# Fitting a two-helix minibinder to a head-tail connector protein

A phenylalanine stood out on the target, a head-tail connector protein from Enterococcus casseliflavus. Its ring formed a greasy patch with nearby leucine and valine side chains, bordered by charged residues. The starting design, a 65-residue minibinder, laid both its helices across that patch.

Target sequence: MDLNEIKNYLRVDHSFDDTLLTTLKKVAEEYVYSAIELKNVQDSRFDLAVLLLIGHFYSNRSATTGENISSLPLGVTSLIHQLRGLGSDT

Starting binder: SMEMKNLKMGVFLRKTGEHLDAKDAYPAARGSEAEDKKFSEWKNAEAEFLNSAEELINAPRALMQ

The two are predicted to dock like this:
Amino acid sequence: MDLNEIKNYLRVDHSFDDTLLTTLKKVAEEYVYSAIELKNVQDSRFDLAVLLLIGHFYSNRSATTGENISSLPLGVTSLIHQLRGLGSDT
Amino acid sequence: SMEMKNLKMGVFLRKTGEHLDAKDAYPAARGSEAEDKKFSEWKNAEAEFLNSAEELINAPRALMQ
């Protein structure tokens, strides 16, 4: 998943936040990898979980009160559970 | 552990918002008496954002193993 795909999801049509979005992507990837305990997952559910997290980070500026991610977007927890199931099969 | 990752994520979310707010405030201050202060605030917030990202990424996964 590249920066342009992220920007399309967020409906960002400028480059002003490109470095910021790249950092958000890196953090989101690390978080999902930590939650699923898998490496180098090639599954669209991984990309979607990362994308939903990036959207949460970028769009919820007023949510900068120090709340942890226990209020994740609804689909992220479900995708993590599905992805963890892939690891169990090996 | 995921508890440590979640704690670091909370800090990261706060620093992300602070960085974005400071980044938005700088262009409006260009050419004014506040320009240097807003630039410094933006760069400090950027550094804190990057550090919080590093802390989250480096928080141990091993406690989940």

Every structure here was modelled, and every gain, loss or tie in binding was computed rather than measured. Each trial edited the current lead, meaning the best design so far, and was compared with it.

## Around the target's Phe57 and Leu24

Trial 1 combined F12L and M64R. The binder's Phe12, in the first helix, had rested on the target's Leu24, Val27 and Phe57, while Met64, at the end of the second, met the target's Ser34 and Glu37. Predicted affinity held about level, and the starting design remained the current lead. Leu12 kept Val27 and Phe57 but lost Leu24, and Arg64 only grazed Glu37. A smaller nonpolar side chain apparently covered enough of the patch.

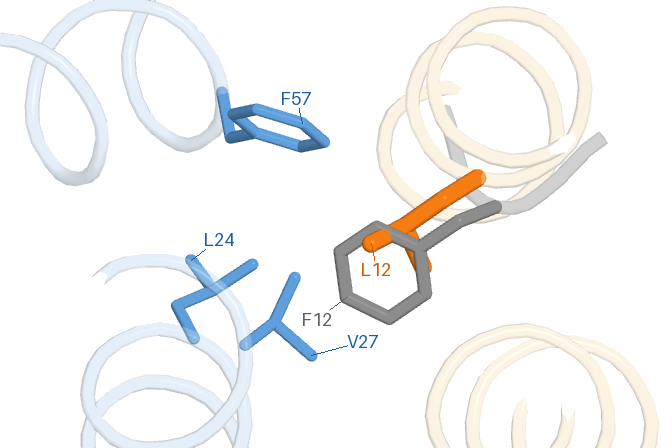
F12L beside target Leu24, Val27 and Phe57, with the old side chain gray, the new one orange and target residues blue. The close-ups each come from a single predicted structure, whose polar contacts are dashed; the text counts only contacts that most of the models share.

Trial 2 paired F12Y, at the same spot, with D24R, replacing a binder aspartate that had formed a salt bridge with the target's Arg61. The variant was far less likely to bind, by the model, and had no reliable pose. Tyrosine may have pushed a hydroxyl into nonpolar surroundings, and the new arginine could have repelled Arg61, but the two effects could not be separated.

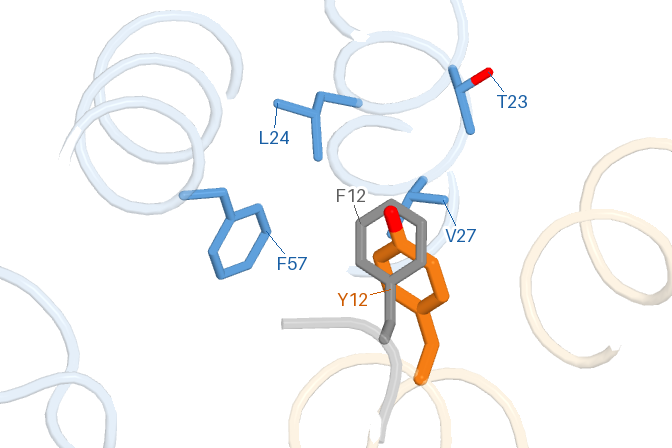
F12Y with target Thr23, Leu24, Val27 and Phe57.

In trial 3 came R14Y and F49R. The binder's Arg14 had just brushed the target's Gly66, whereas Phe49, in the second helix, had lain against the target's Leu20, Thr23 and Leu24. This was a poorer predicted binder, and the model could not place it with confidence. Putting a charge against those leucines seemed the likelier cause, though neither edit was tried alone.

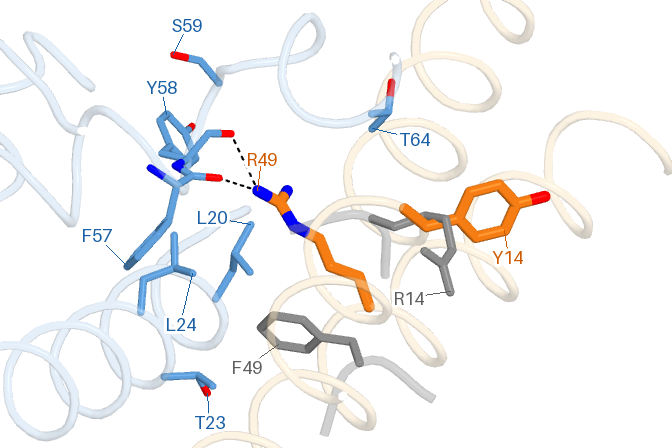
F49R and R14Y with target Leu20, Thr23, Leu24, Phe57, Tyr58, Ser59 and Thr64.

## The binder's ends, near the target's Ser34

Trial 4 made M2N and G10S in the first helix. The binder's Met2 had touched the target's Tyr31, Ser34 and Ala35, and Gly10 had skimmed its Gly66. The modelled interaction was essentially unchanged. Neither new residue held a steady contact, and the binder's Asn6 lost its hydrogen bond to the target's Tyr31, while binder Thr16 and Leu50 reached target Thr64 and Thr23, respectively. The N-terminal contacts looked replaceable.

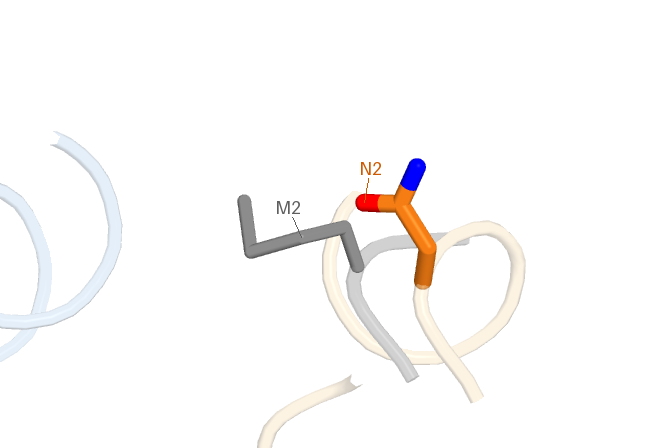
M2N, with the old binder laid onto the new pose and no target residue near enough to draw.

R14S and M64Y made up trial 5, altering the binder's light touch on target Gly66 and its contact with target Ser34 and Glu37. The result was neither a better nor a poorer predicted binder. Ser14 sat at the fringe of the target's Thr64, and Tyr64 hardly reached Glu37. Since arginine had also been tolerated at 64, that position seemed undemanding, and position 14 did not appear to need its arginine.

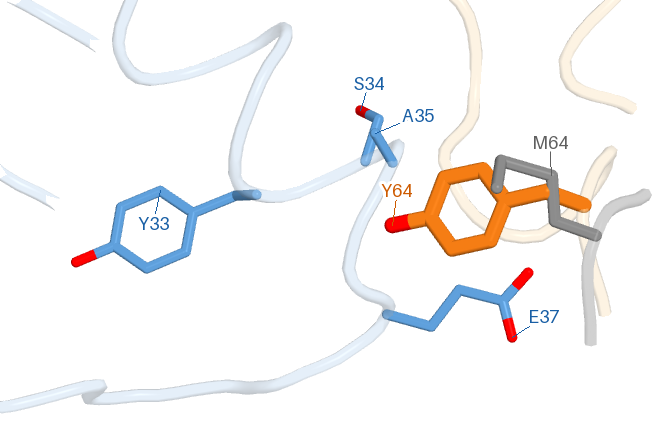
M64Y with target Tyr33, Ser34, Ala35 and Glu37.

## The nonpolar patch and its rim

Trial 6 brought F12M, on the central patch, together with K23L. The binder's Lys23 had leaned on the target's Phe16, hydrogen-bonded to its backbone and formed a salt bridge with its Asp17. Predicted affinity fell. Met12 held only the target's Val27, and Leu23 made just glancing contact with Phe16, Asp17 and Leu20. Leucine could not replace lysine's polar bonds, and methionine missed the target's Phe57, so either edit might have been responsible.

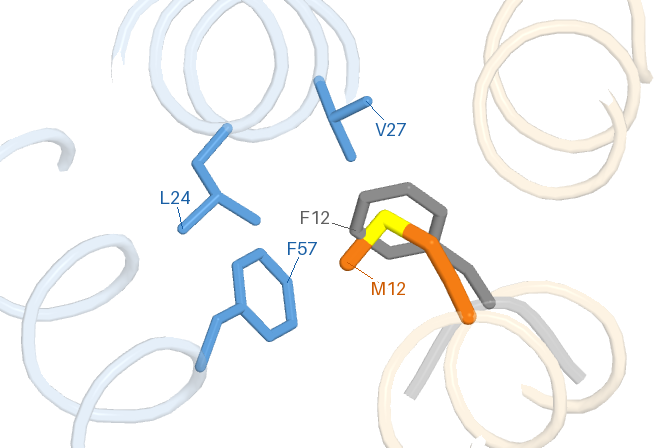
F12M with target Leu24, Val27 and Phe57.

Trial 7, F12N with F49L, replaced both of the binder phenylalanines that had shared the target's Leu24. The pair was computed to be unfavorable. Asn12 retained only target Val27 and Leu49 only target Thr23, leaving both target leucines without these partners. New binder contacts with the target's Thr64 and Thr23 apparently did not make up for the lost nonpolar surface.

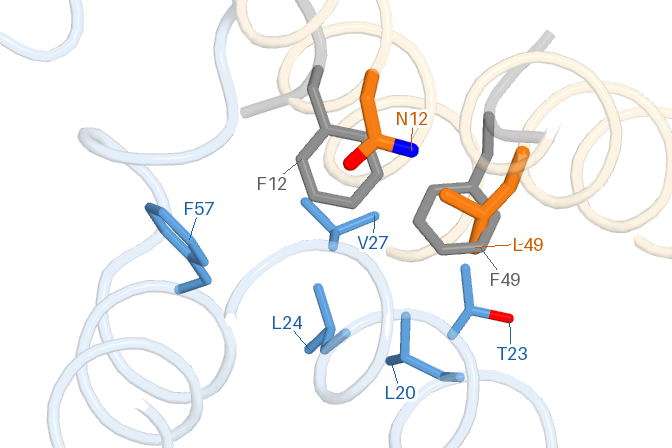
F49L and F12N with target Leu20, Thr23, Leu24, Val27 and Phe57.

Trial 8 introduced E3Y and A59V, one in each helix, where neither old residue had been in steady contact with the target. The modelled interaction got stronger, and the variant became the current lead with both edits. Tyr3 still had no regular partner, and Val59 only grazed the target's Glu30. Nearby, binder Lys5 gained a hydrogen bond to target Ser34, binder Leu56 met target Glu30, and binder Arg61 met target Tyr33. The benefit may have been indirect, since the edited residues' own contacts did not explain it.

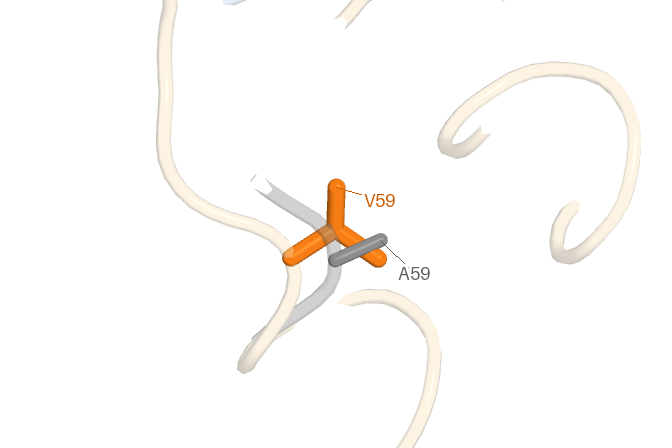
A59V, with no target residue close enough to be drawn.

Trial 9 tried M9I and L56W. The binder's Met9 had contacted the target's Tyr31, Phe57 and Ile69, and Leu56 its Val27 and Glu30. By the model, this variant was less likely to bind. Trp56 added Tyr31, but Ile9 kept only Ile69, and the binder's Lys5 lost its new hydrogen bond. Short, branched isoleucine may have lacked methionine's reach, or the bulky tryptophan may have crowded its neighbors.

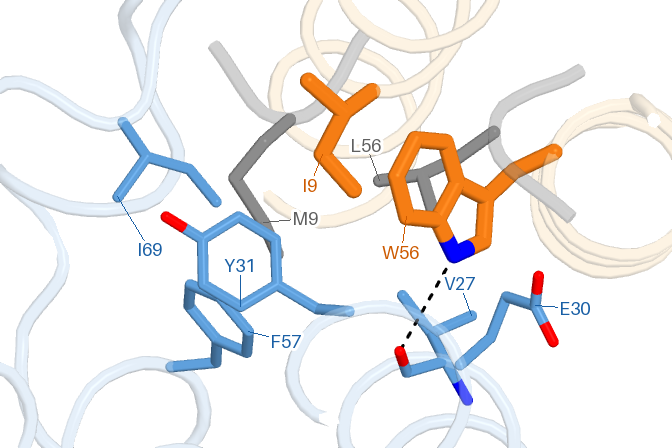
L56W and M9I with target Val27, Glu30, Tyr31, Phe57 and Ile69.

Trial 10 joined F12R, again at the ring covering target Leu24, Val27 and Phe57, to A62I, where the binder's alanine had touched target Glu37. Predicted affinity dropped steeply, and no dependable pose emerged. Burying a charge in the greasy patch was a plausible cause, consistent with the losses that accompanied polar tyrosine and asparagine there. A contribution from Ile62 could not be excluded.

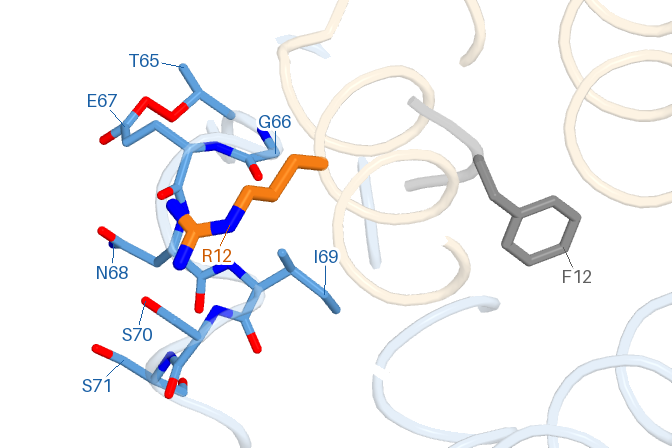
F12R, with the variant laid onto the earlier design's pose and target residues Thr65 through Ser71 drawn.

Trial 11 was a single edit, I57F, at a second-helix residue that had nestled against the target's Lys26, Val27 and Glu30. It was computed to be unfavorable. The new ring kept Val27 and Glu30 but lost Lys26, and the binder shifted, taking its Met2 off the target. Being nonpolar was evidently not enough here, and compact isoleucine probably fitted the helix surface better than a flat ring.

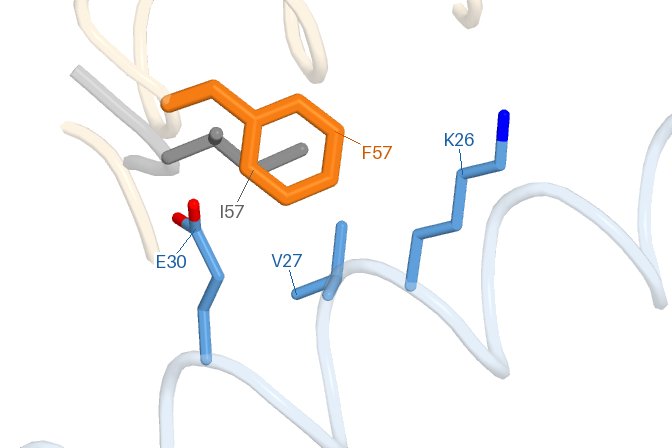
I57F with target Lys26, Val27 and Glu30.

## Beside the target's Arg61 and Glu30

Trial 12 placed arginines in the first helix through L20R and K23R. The binder's Leu20 had sat against the target's Leu20, Tyr58 and Arg61, and Lys23 had engaged its Phe16 and Asp17. The modelled interaction weakened. Arg20 kept those neighbors and added a hydrogen bond to Tyr58's backbone, but brought its positive charge close to the target's Arg61. Arg23 preserved the Asp17 salt bridge without the backbone bond to Phe16. Repulsion may have outweighed what was gained.

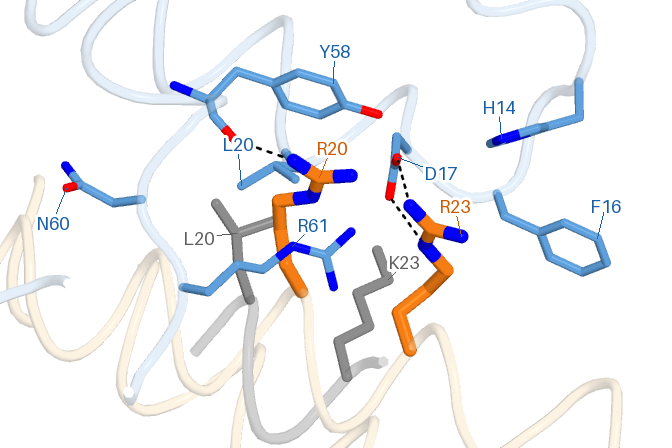
L20R and K23R with target His14, Phe16, Asp17, Leu20, Tyr58, Asn60 and Arg61.

In trial 13, K5H accompanied L20M, another change to that leucine. The binder's Lys5 had made a salt bridge with the target's Glu30 and a hydrogen bond to its Ser34. The result was a much poorer predicted binder. The pose moved, His5 lost both bonds and merely brushed target Tyr31, and Met20 let go of target Tyr58. Shorter, mostly neutral histidine was probably a poor stand-in for lysine, though the methionine may have shared the blame.

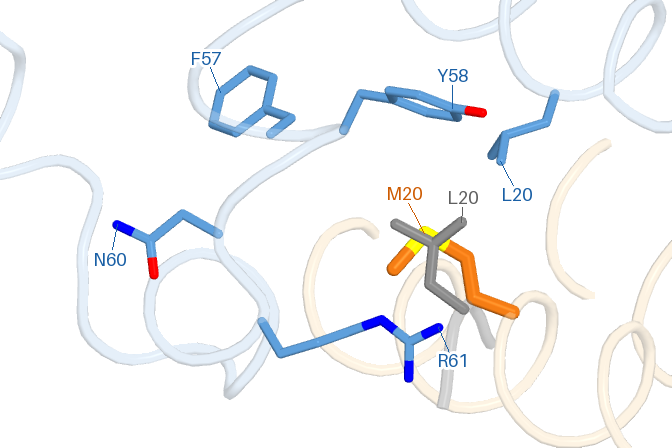
L20M with target Leu20, Phe57, Tyr58, Asn60 and Arg61.

Trial 14 applied D24Q and R61H. The binder's Asp24 had paired with the target's Arg61, while the binder's own Arg61 had formed a salt bridge with target Glu30 and touched Tyr33 and Ser34. Predicted affinity declined. Gln24 offered a hydrogen bond in place of its salt bridge, and His61 had no lasting contact. Losing both charge pairs was a likely explanation, though their shares remained unknown.

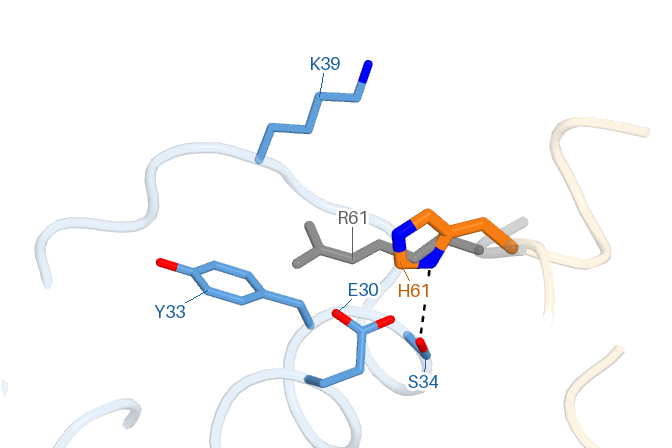
R61H with target Glu30, Tyr33, Ser34 and Lys39.

## The target's Phe16 loop and Tyr31

Trial 15 made only P27V, at a first-helix proline that had no steady contact with the target. The design became more likely to bind, by the model, and took over as the current lead. The binder's new Val27 settled on the target's Phe16. The pose shifted, bringing binder His19 onto target Leu20 and releasing binder Met2, although binder Lys23 came near the like-charged target Arg61. Valine probably helped by covering the ring, and perhaps by restoring a backbone amide hydrogen that proline lacks.

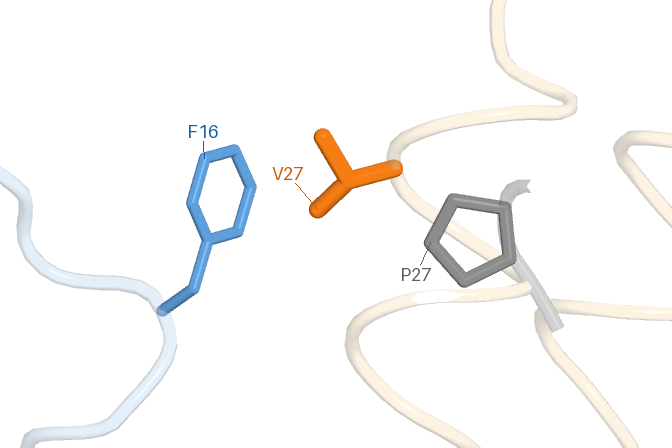
P27V with target Phe16.

Trial 16 combined H19A and P60M. The binder's His19 had been resting on the target's Leu20, while Pro60, in the second helix, had no consistent partner. Predicted affinity rose, and both edits entered the current lead. Ala19 only skimmed Leu20, but Met60 lay against the target's Glu30 and Tyr31, and the binder's Arg61 regained its salt bridge with Glu30. Methionine's reach and the removal of a helical proline offered a reasonable explanation, though H19A may also have contributed.

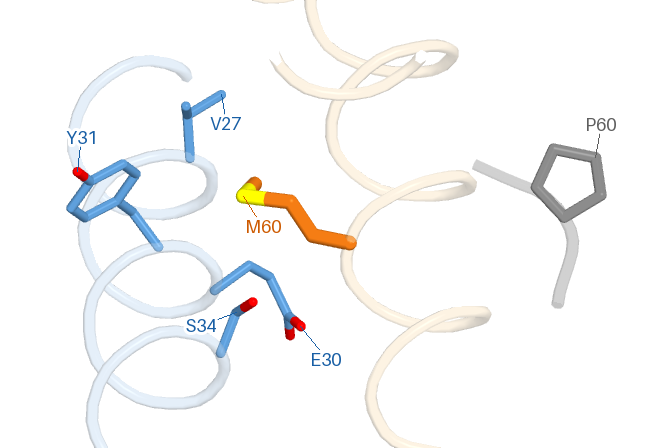
P60M, with the old binder laid onto the new pose and target Val27, Glu30, Tyr31 and Ser34 drawn.

## What this target wants

The best design came from trial 16 and carried E3Y, H19A, P27V, A59V and P60M. It was a far better predicted binder than the start, with a confidently modelled interface.

Final binder: SMYMKNLKMGVFLRKTGEALDAKDAYVAARGSEAEDKKFSEWKNAEAEFLNSAEELINVMRALMQ

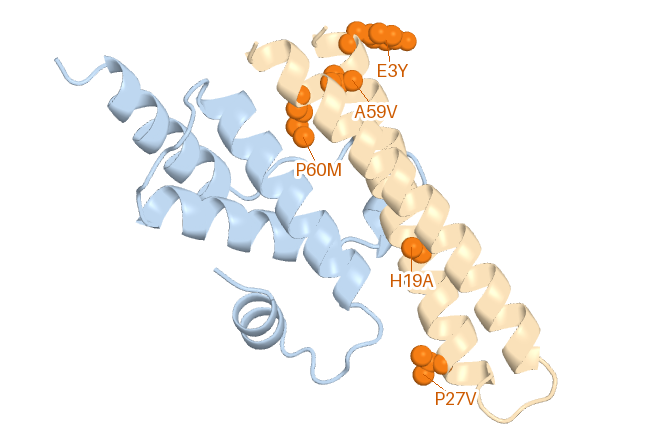
The final complex, with the target pale blue, the binder pale orange and side chains differing from the start as orange spheres.

The predictions favored a nonpolar center, with binder Phe12 and Phe49 covering the target's Leu20, Leu24, Val27 and Phe57. Leucine was tolerated at binder position 12, and isoleucine suited 57 better than phenylalanine. The favored design also kept the binder's Met9 and Leu20, with valine at 27 reaching target Phe16 and methionine at 60 reaching target Glu30 and Tyr31, each in place of a proline.

Around that center, the model preferred complementary charges: binder Asp21 and Asp24 facing target Arg61, binder Lys23 facing target Asp17, and binder Arg61 facing target Glu30. Binder positions 2, 14 and 64 were forgiving. Although most evidence came from paired edits, the predictions argued against polar or charged residues at binder positions 12 and 49, arginine at 20 or 24 beside the target's Arg61, and giving up salt bridges at the rim.